The starting design is a 63-residue helical minibinder that lies against a C39 family peptidase from Paeniclostridium sordellii. Its second helix runs along the target's N-terminal segment, while its third covers an adjoining hydrophobic patch and reaches nearby loops. All structures and outcomes here are a model's predictions, plausible but untested by experiment.

Target sequence: IETLDFVCDYPDHLQKNKKSISIKDYYKSGEIPLFLQWDEKWGYDKYGDDYIAVAGCAPTSLSMVDVGLTGNTDINPLVVSNYAYDNGFYVEGVGSSWSLISTGARHFGLDSQELSLSKYSILSTLEAGNPIIVTVGPGTFTSTGHFLVLTGLTSDGKIKINDPNSKYNSSKSWDVDVFLKETRNLWKISKL

Starting binder: GVEESQSYVEQAEAVVDKDDPEERRQLERFKEVVKENAEKNPEFVFFLRRMFQYILLFEILRR

Structure prediction before any mutation:
């Protein structure tokens, strides 16, 4: 339901001239901005054989972490999606290879370190101030596969997230057990 | 086509909170846009198909 207005705006989008993207207003020092795959600035654009709005969760996750950690507001989801496609990280019919996160992050000035899937690894990484990109399987966030960002901890020890597919999910705090159950892989991201 | 697009209207109708005025507004708008575009705009129908395959299926599971 979050995306109905985005869908309804598509016919008007087809009539508009493409404009440059600015996300400068969304950057705040010390915060990881929330970018949504279905933002009209990039969501209608192609990512491989699909749209960023549909298949762009990994490029969008990497983009928001990059902007948050480096301040480089040129690195929007369209930029990362184009890089991912041009460098072989897109998998037709699927979305993004995990190597976009594990290997491709260095292109954007980020270090990517795969973590053990454990309560300690997740909580200690977030407590230290490092975001985590996770890929999850079917469950709470997706029926097939999805990427999202664990951005920090609340005062009562729950996990804050930026889900590139949902403002609603991003407004909530989450038990670590959700991620222990559903995560397929995860990476601590830091500035190089 | 028109029949495929109407099926997406039915799917959206099934998940909308009818007591939420904003969700009702969004649903009614969606019905109008589908009515205006489904026959004459094949790019819209293709886009709609891609969006409903991944996004509204997730919305249905959330409920």
């Amino acid at each position: 339901i979050e995306t109905l207005d985005f869908v309804c705006d598509y016919p008007d989008h087809l009539q508009k001239n493409k404009k440059s993207i600015s996300i400068k207003d969304y950057y705040k020092s010390g915060e990881i901005p929330l970018f949504l795959q279905w933002d009209e600035k990039w969501g209608y654009d192609k990512y491989g054989d699909d749209y960023i709005a549909v298949a762009g969760c990994a490029p969008t996750s990497l983009s928001m972490v990059d902007v948050g950690l480096t301040g480089n507001t040129d690195i929007n989801p369209l930029v990362v999606s184009n890089y991912a496609y041009d460098n072989g990280f897109y998998v037709e019919g699927v979305g993004s290879s995990w190597s976009l996160i594990s290997t491709g992050a260095r292109h954007f000035g980020l270090d990517s370190q795969e973590l053990s899937l454990s309560k300690y690894s997740i909580l200690s990484t977030l407590e230290a101030g490092n975001p985590i990109i996770v890929t999850v399987g079917p469950g709470t966030f997706t029926s097939t596969g999805h990427f999202l960002v664990l951005t920090g901890l609340t005062s009562d020890g729950k996990i804050k997230i930026n889900d590139p597919n949902s403002k609603y999910n991003s407004s909530k705090s989450w038990d670590v057990d959700v991620f222990l159950k559903e995560t397929r892989n995860l990476w601590k991201i830091s500035k190089l | 086509g028109v029949e495929e697009s109407q099926s997406y209207v039915e799917q959206a109708e099934a998940v909308v909170d009818k007591d939420d005025p904003e969700e009702r507004r969004q649903l009614e708008r969606f019905k109008e846009v589908v009515k205006e575009n489904a026959e004459k705009n094949p790019e819209f129908v293709f886009f709609l198909r891609r969006m409903f395959q991944y996004i509204l299926l997730f919305e249905i599971l959330r409920r």

## Variant 1: E59Q

Binder E59, late in helix 3, hydrogen-bonds to the backbone of target I1 but sits near the like-charged E2. With glutamine here, the ranking is essentially unchanged. Q59 bonds to target N165 instead, apparently an even trade, and the starting design remains the incumbent.

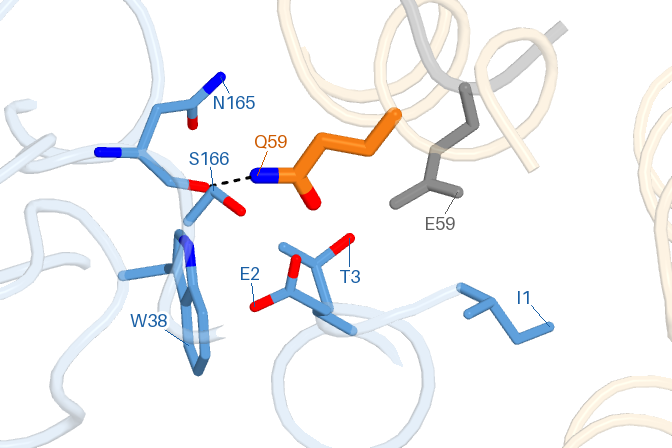
E59Q near target I1, E2 and N165, with the old side chain gray, the new one orange and target residues blue. Each close-up shows one of several predicted models, with close polar atoms joined by dashes; the discussion ignores those that don't recur across predictions.

## Variant 2: F44K and L57G

In helix 3, binder F44 rests against target Y10 and P11, while L57 grazes target S143. The double mutant ranks far lower. The model cannot place it reliably, so there are no contacts to interpret. Losing an aromatic contact and loosening the helix with glycine could both contribute.

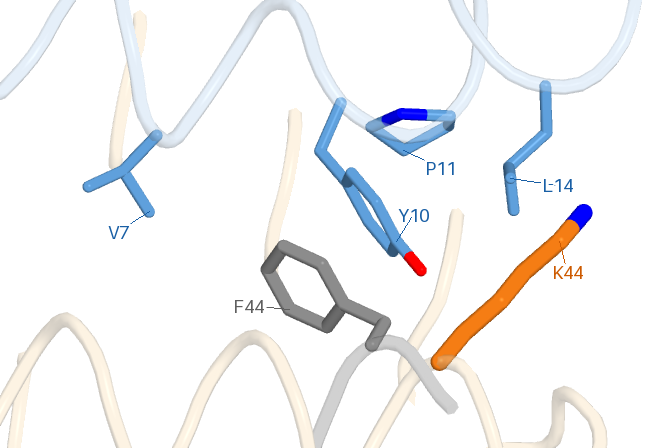
F44K beside target Y10 and P11.

## Variant 3: R29S

From helix 2, binder R29 forms salt bridges with target D5 and D9 and leans on C8. Predicted affinity falls with serine, which only brushes C8. It probably lacks both the reach and the charge to engage this acidic face.

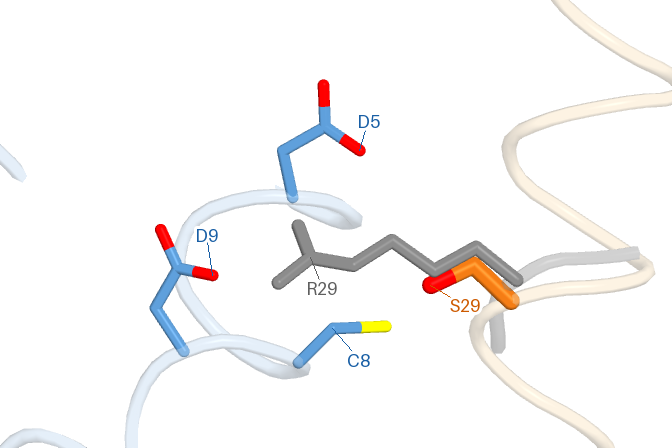
R29S with target D5, C8 and D9.

## Variant 4: L57H

Binder L57, with its glancing contact to target S143, now changes alone. The variant ranks level with the incumbent and is not kept. Histidine finds no lasting partner, which suggests that this side chain is peripheral to the interface.

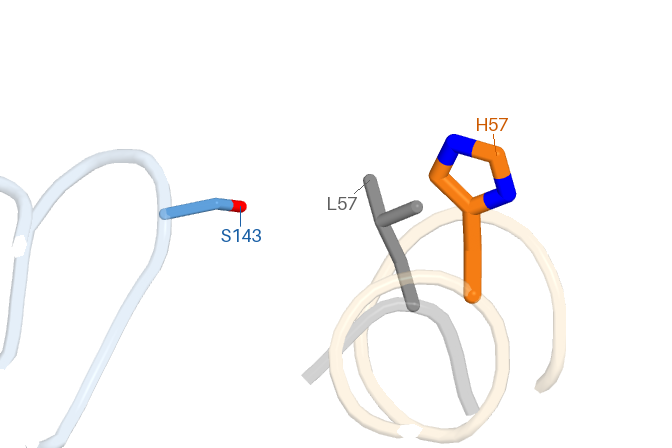
L57H near target S143.

## Variant 5: Q26E

Binder Q26 in helix 2 lies against target L4 and D5. Replacing it with glutamate ranks lower. The L4 contact survives, but a negative charge now sits beside D5. Since the two side chains are so similar in shape, repulsion is the likely cause.

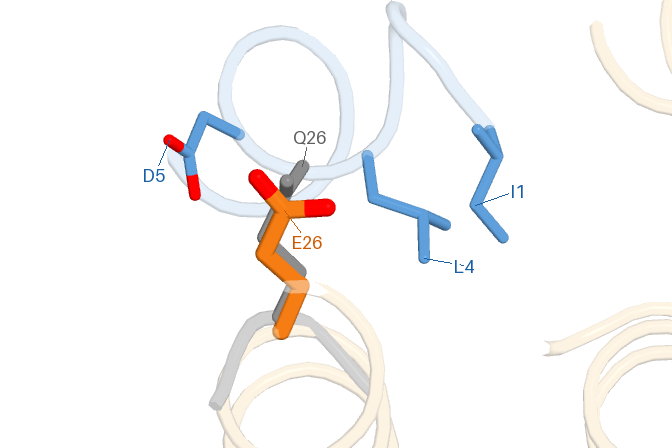
Q26E with target I1, L4 and D5.

## Variant 6: E59Q and R62Q

Binder E59 bonds to the target's I1 backbone, and R62, a turn further on, pairs with target E2 and touches Y168. Changing both to glutamine raises predicted affinity, making this the incumbent. Q59 hydrogen-bonds to target T3 and the N165 backbone, and Q62 to the T140 backbone. Binder I55 shifts from target T3 to N165, and binder F58 picks up target S143.

Neutral amides may let the helix end settle against these loops, outweighing the lost salt bridge. E59Q alone made no clear difference, but R62Q is untested alone, so the gain could belong to it or to the pair.

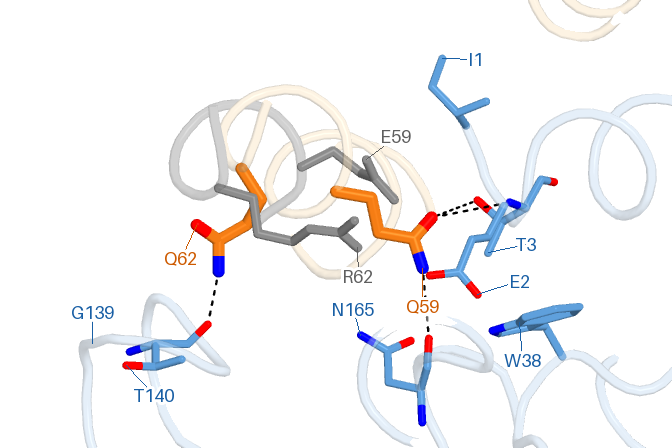
E59Q and R62Q among target E2, T3, T140 and N165.

## Variant 7: Q59K

The incumbent's Q59 links target T3 with the N165 backbone. A lysine in its place ranks lower. It merely skims target I1 and E2, with no salt bridge, so the loss probably reflects hydrogen bonds given up for little in return.

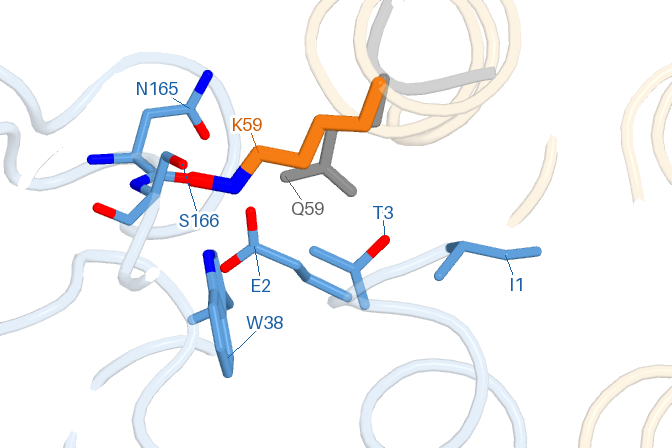
Q59K near target I1, E2, T3 and N165.

## Variant 8: F47V

Binder F47 projects from helix 3 into a cluster of target F6, V7, Y10, Y44 and Y51. Predicted affinity falls sharply on mutation to valine, which reaches only Y10 and Y51. The small side chain presumably leaves the pocket underfilled, and new contacts from binder E43 and F44 do not make up for it.

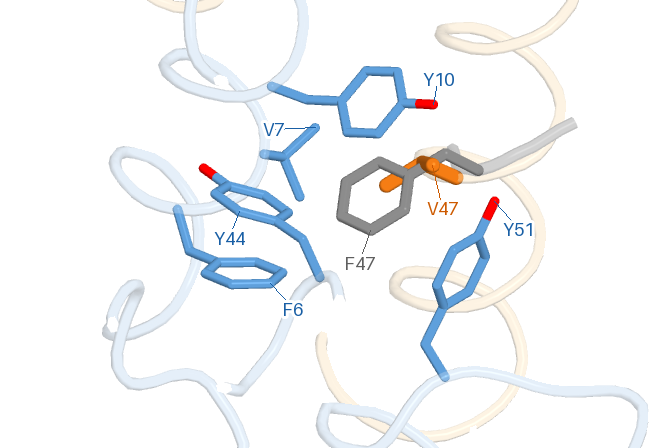
F47V amid target F6, V7, Y10, Y44 and Y51.

## Variant 9: F30H

On helix 2, binder F30 covers target L4 and C8. The histidine variant ranks lower. It touches the same residues, so the contacts alone do not explain the result, though a smaller, more polar ring may suit this nonpolar surface less well.

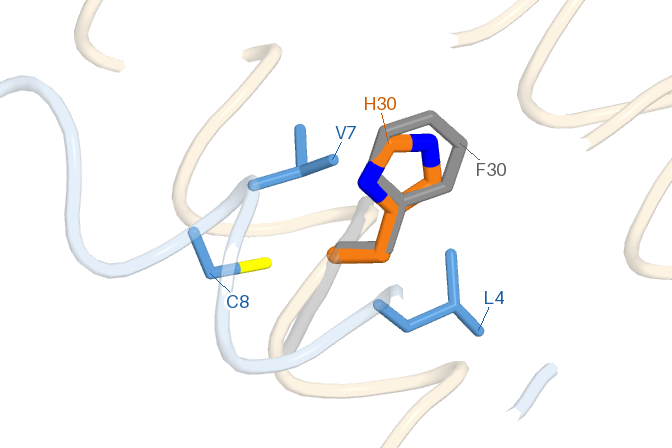
F30H with target L4, V7 and C8.

## Variant 10: E43K

Binder E43, early in helix 3, has only faint contact with target Y10 and L14. With lysine, predicted affinity rises, and the mutation joins E59Q and R62Q in the incumbent. K43 lies against L14, plausibly through its aliphatic stem. Further along, binder I55 regains target T3, and Q59 adds a bond to the target's I1 backbone. The charge reversal may also suit this generally acidic site, although no new salt bridge appears.

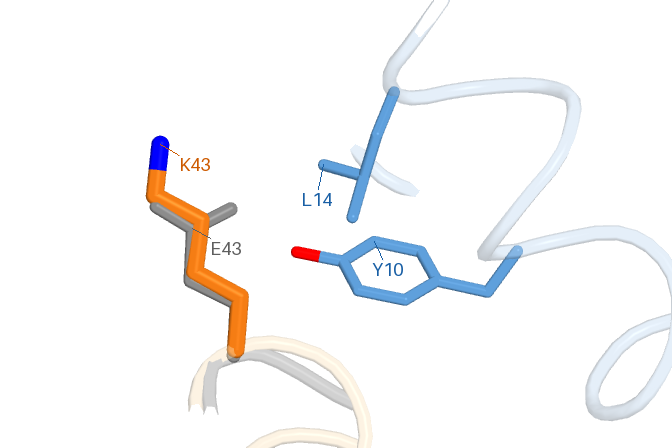
E43K beside target Y10 and L14.

## Variant 11: E10D

Binder E10 is in helix 1 and has no persistent contact with the target. Shortening it to aspartate leaves the ranking about where it was, and the incumbent stays. The new residue is also out of contact. The bond from binder Q62 to target T140 disappears, hinting that it is not essential by itself.

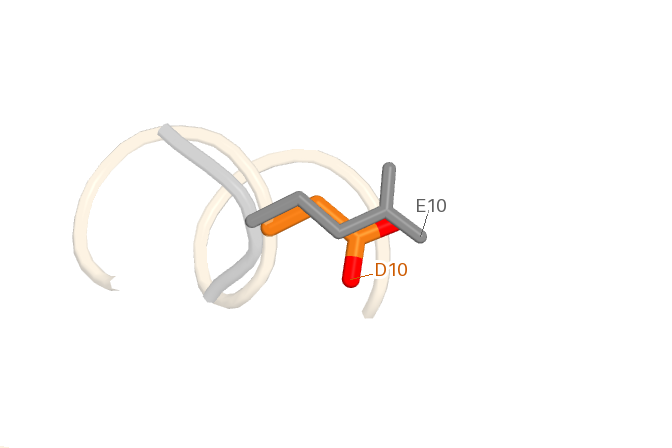
E10D, with no target residue close enough to draw.

## Variant 12: F30T and I55L

Binder F30 sits on target L4 and C8, while I55 in helix 3 fits against target T3, V54 and N165. Together the mutations rank far lower. T30 scarcely reaches its old partners, L55 only grazes T3, and binder L56 and Q59 also lose contacts. Packing seems to loosen along both helices, but the cost cannot be assigned to either mutation.

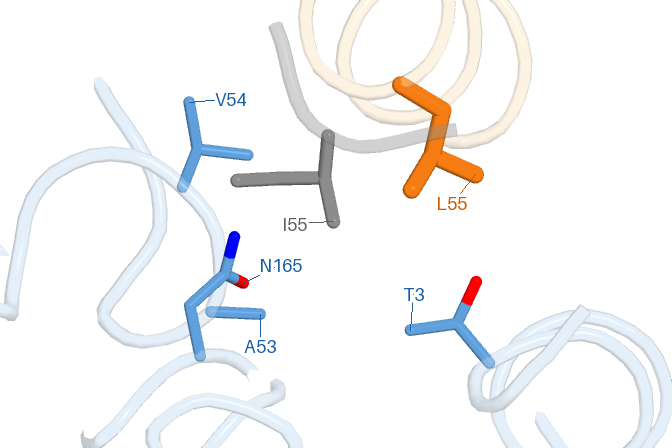
I55L with target T3, V54 and N165.

## Variant 13: F47L

This mutation returns to binder F47, in the largely aromatic pocket that includes target F6, V7 and Y10. Leucine ranks lower than the incumbent. It keeps target F6, Y10, Y44 and Y51 but loses V7. The penalty is milder than valine's on the earlier background, consistent with a pocket that rewards bulk and perhaps an aromatic ring.

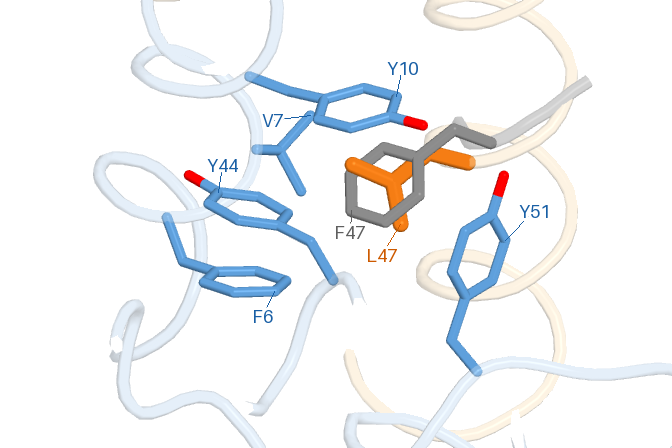
F47L amid target F6, V7, Y10, Y44 and Y51.

## Variant 14: Q59K on the K43 background

Binder Q59 now bonds to target T3 and the backbones of I1 and N165. On mutation to lysine, predicted affinity falls steeply. K59 holds no stable contact, and binder I55, L56 and Q62 lose interactions too. An amide can both donate and accept hydrogen bonds, whereas lysine's amine only donates, which may explain its poor fit on both backgrounds.

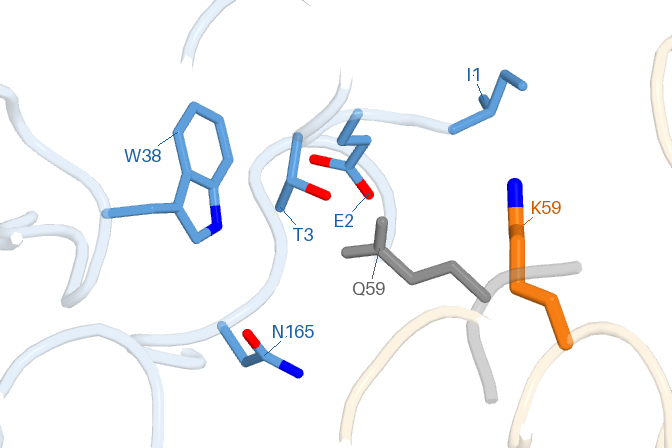
Q59K with target I1, T3 and N165.

## Variant 15: R29D and L56F

Binder R29 pairs with target D5 and D9, and L56 in helix 3 nestles against target T3, L4 and V7. This combination ranks far below the incumbent. D29 brings a like charge close to D5, and F56 makes no consistent contact. Given the serine result, the charge reversal probably hurts. The larger ring may also fit badly, but its effect is not isolated.

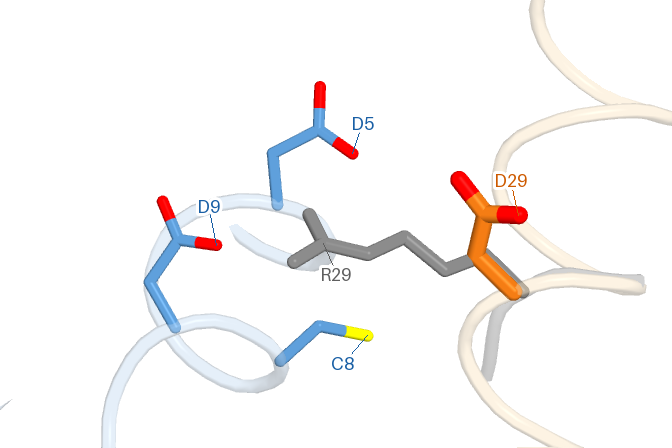
R29D near target D5, C8 and D9.

## Variant 16: K43M and F58S

Binder K43 touches target L14, while F58 spreads across the target loop from T140 to S143. Mutating both brings a large fall in predicted affinity. M43 retains L14, but S58 keeps only a slight touch on T142. That points to the missing ring, although losing the lysine's charge could matter too.

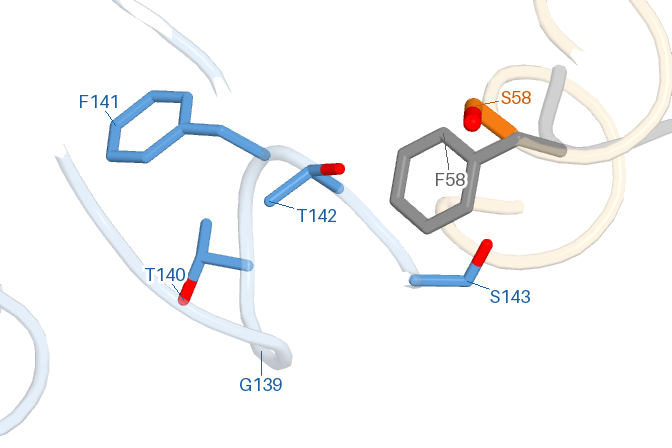
F58S beside the target loop from G139 to S143.

## The final design

The best design is variant 10, which carries E43K, E59Q and R62Q. It ranks far higher than the start, and its interface is modelled with confidence.

Final binder: GVEESQSYVEQAEAVVDKDDPEERRQLERFKEVVKENAEKNPKFVFFLRRMFQYILLFQILQR

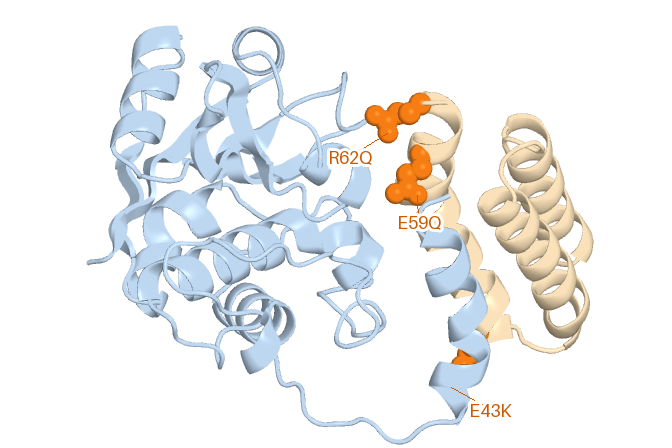
The final complex, with the target pale blue, the binder pale orange and the side chains from E43K, E59Q and R62Q as orange spheres.

## What this target wants

The predictions favor a well-filled hydrophobic centre. Phenylalanine at binder position 47 suits the pocket of target F6, V7, Y10, Y44 and Y51 better than smaller aliphatic residues, and phenylalanine at 30 suits target L4 and C8 better than histidine. Binder F44, I55, L56 and F58 also look worth keeping, though their evidence comes from double mutants.

Around that centre, the model prefers arginine at 29 facing target D5 and D9, a neutral residue at 26, and lysine over glutamate at 43. At the end of helix 3 it favors glutamines together at 59 and 62, within hydrogen-bonding reach of the target's N-terminus and loops. Binder positions 10 and 57 tolerate the single mutations tried. The changes to avoid are acidic residues near target D5, smaller or more polar replacements for the contacting phenylalanines, and lysine at 59, where a nearby target acid does not yield a salt bridge.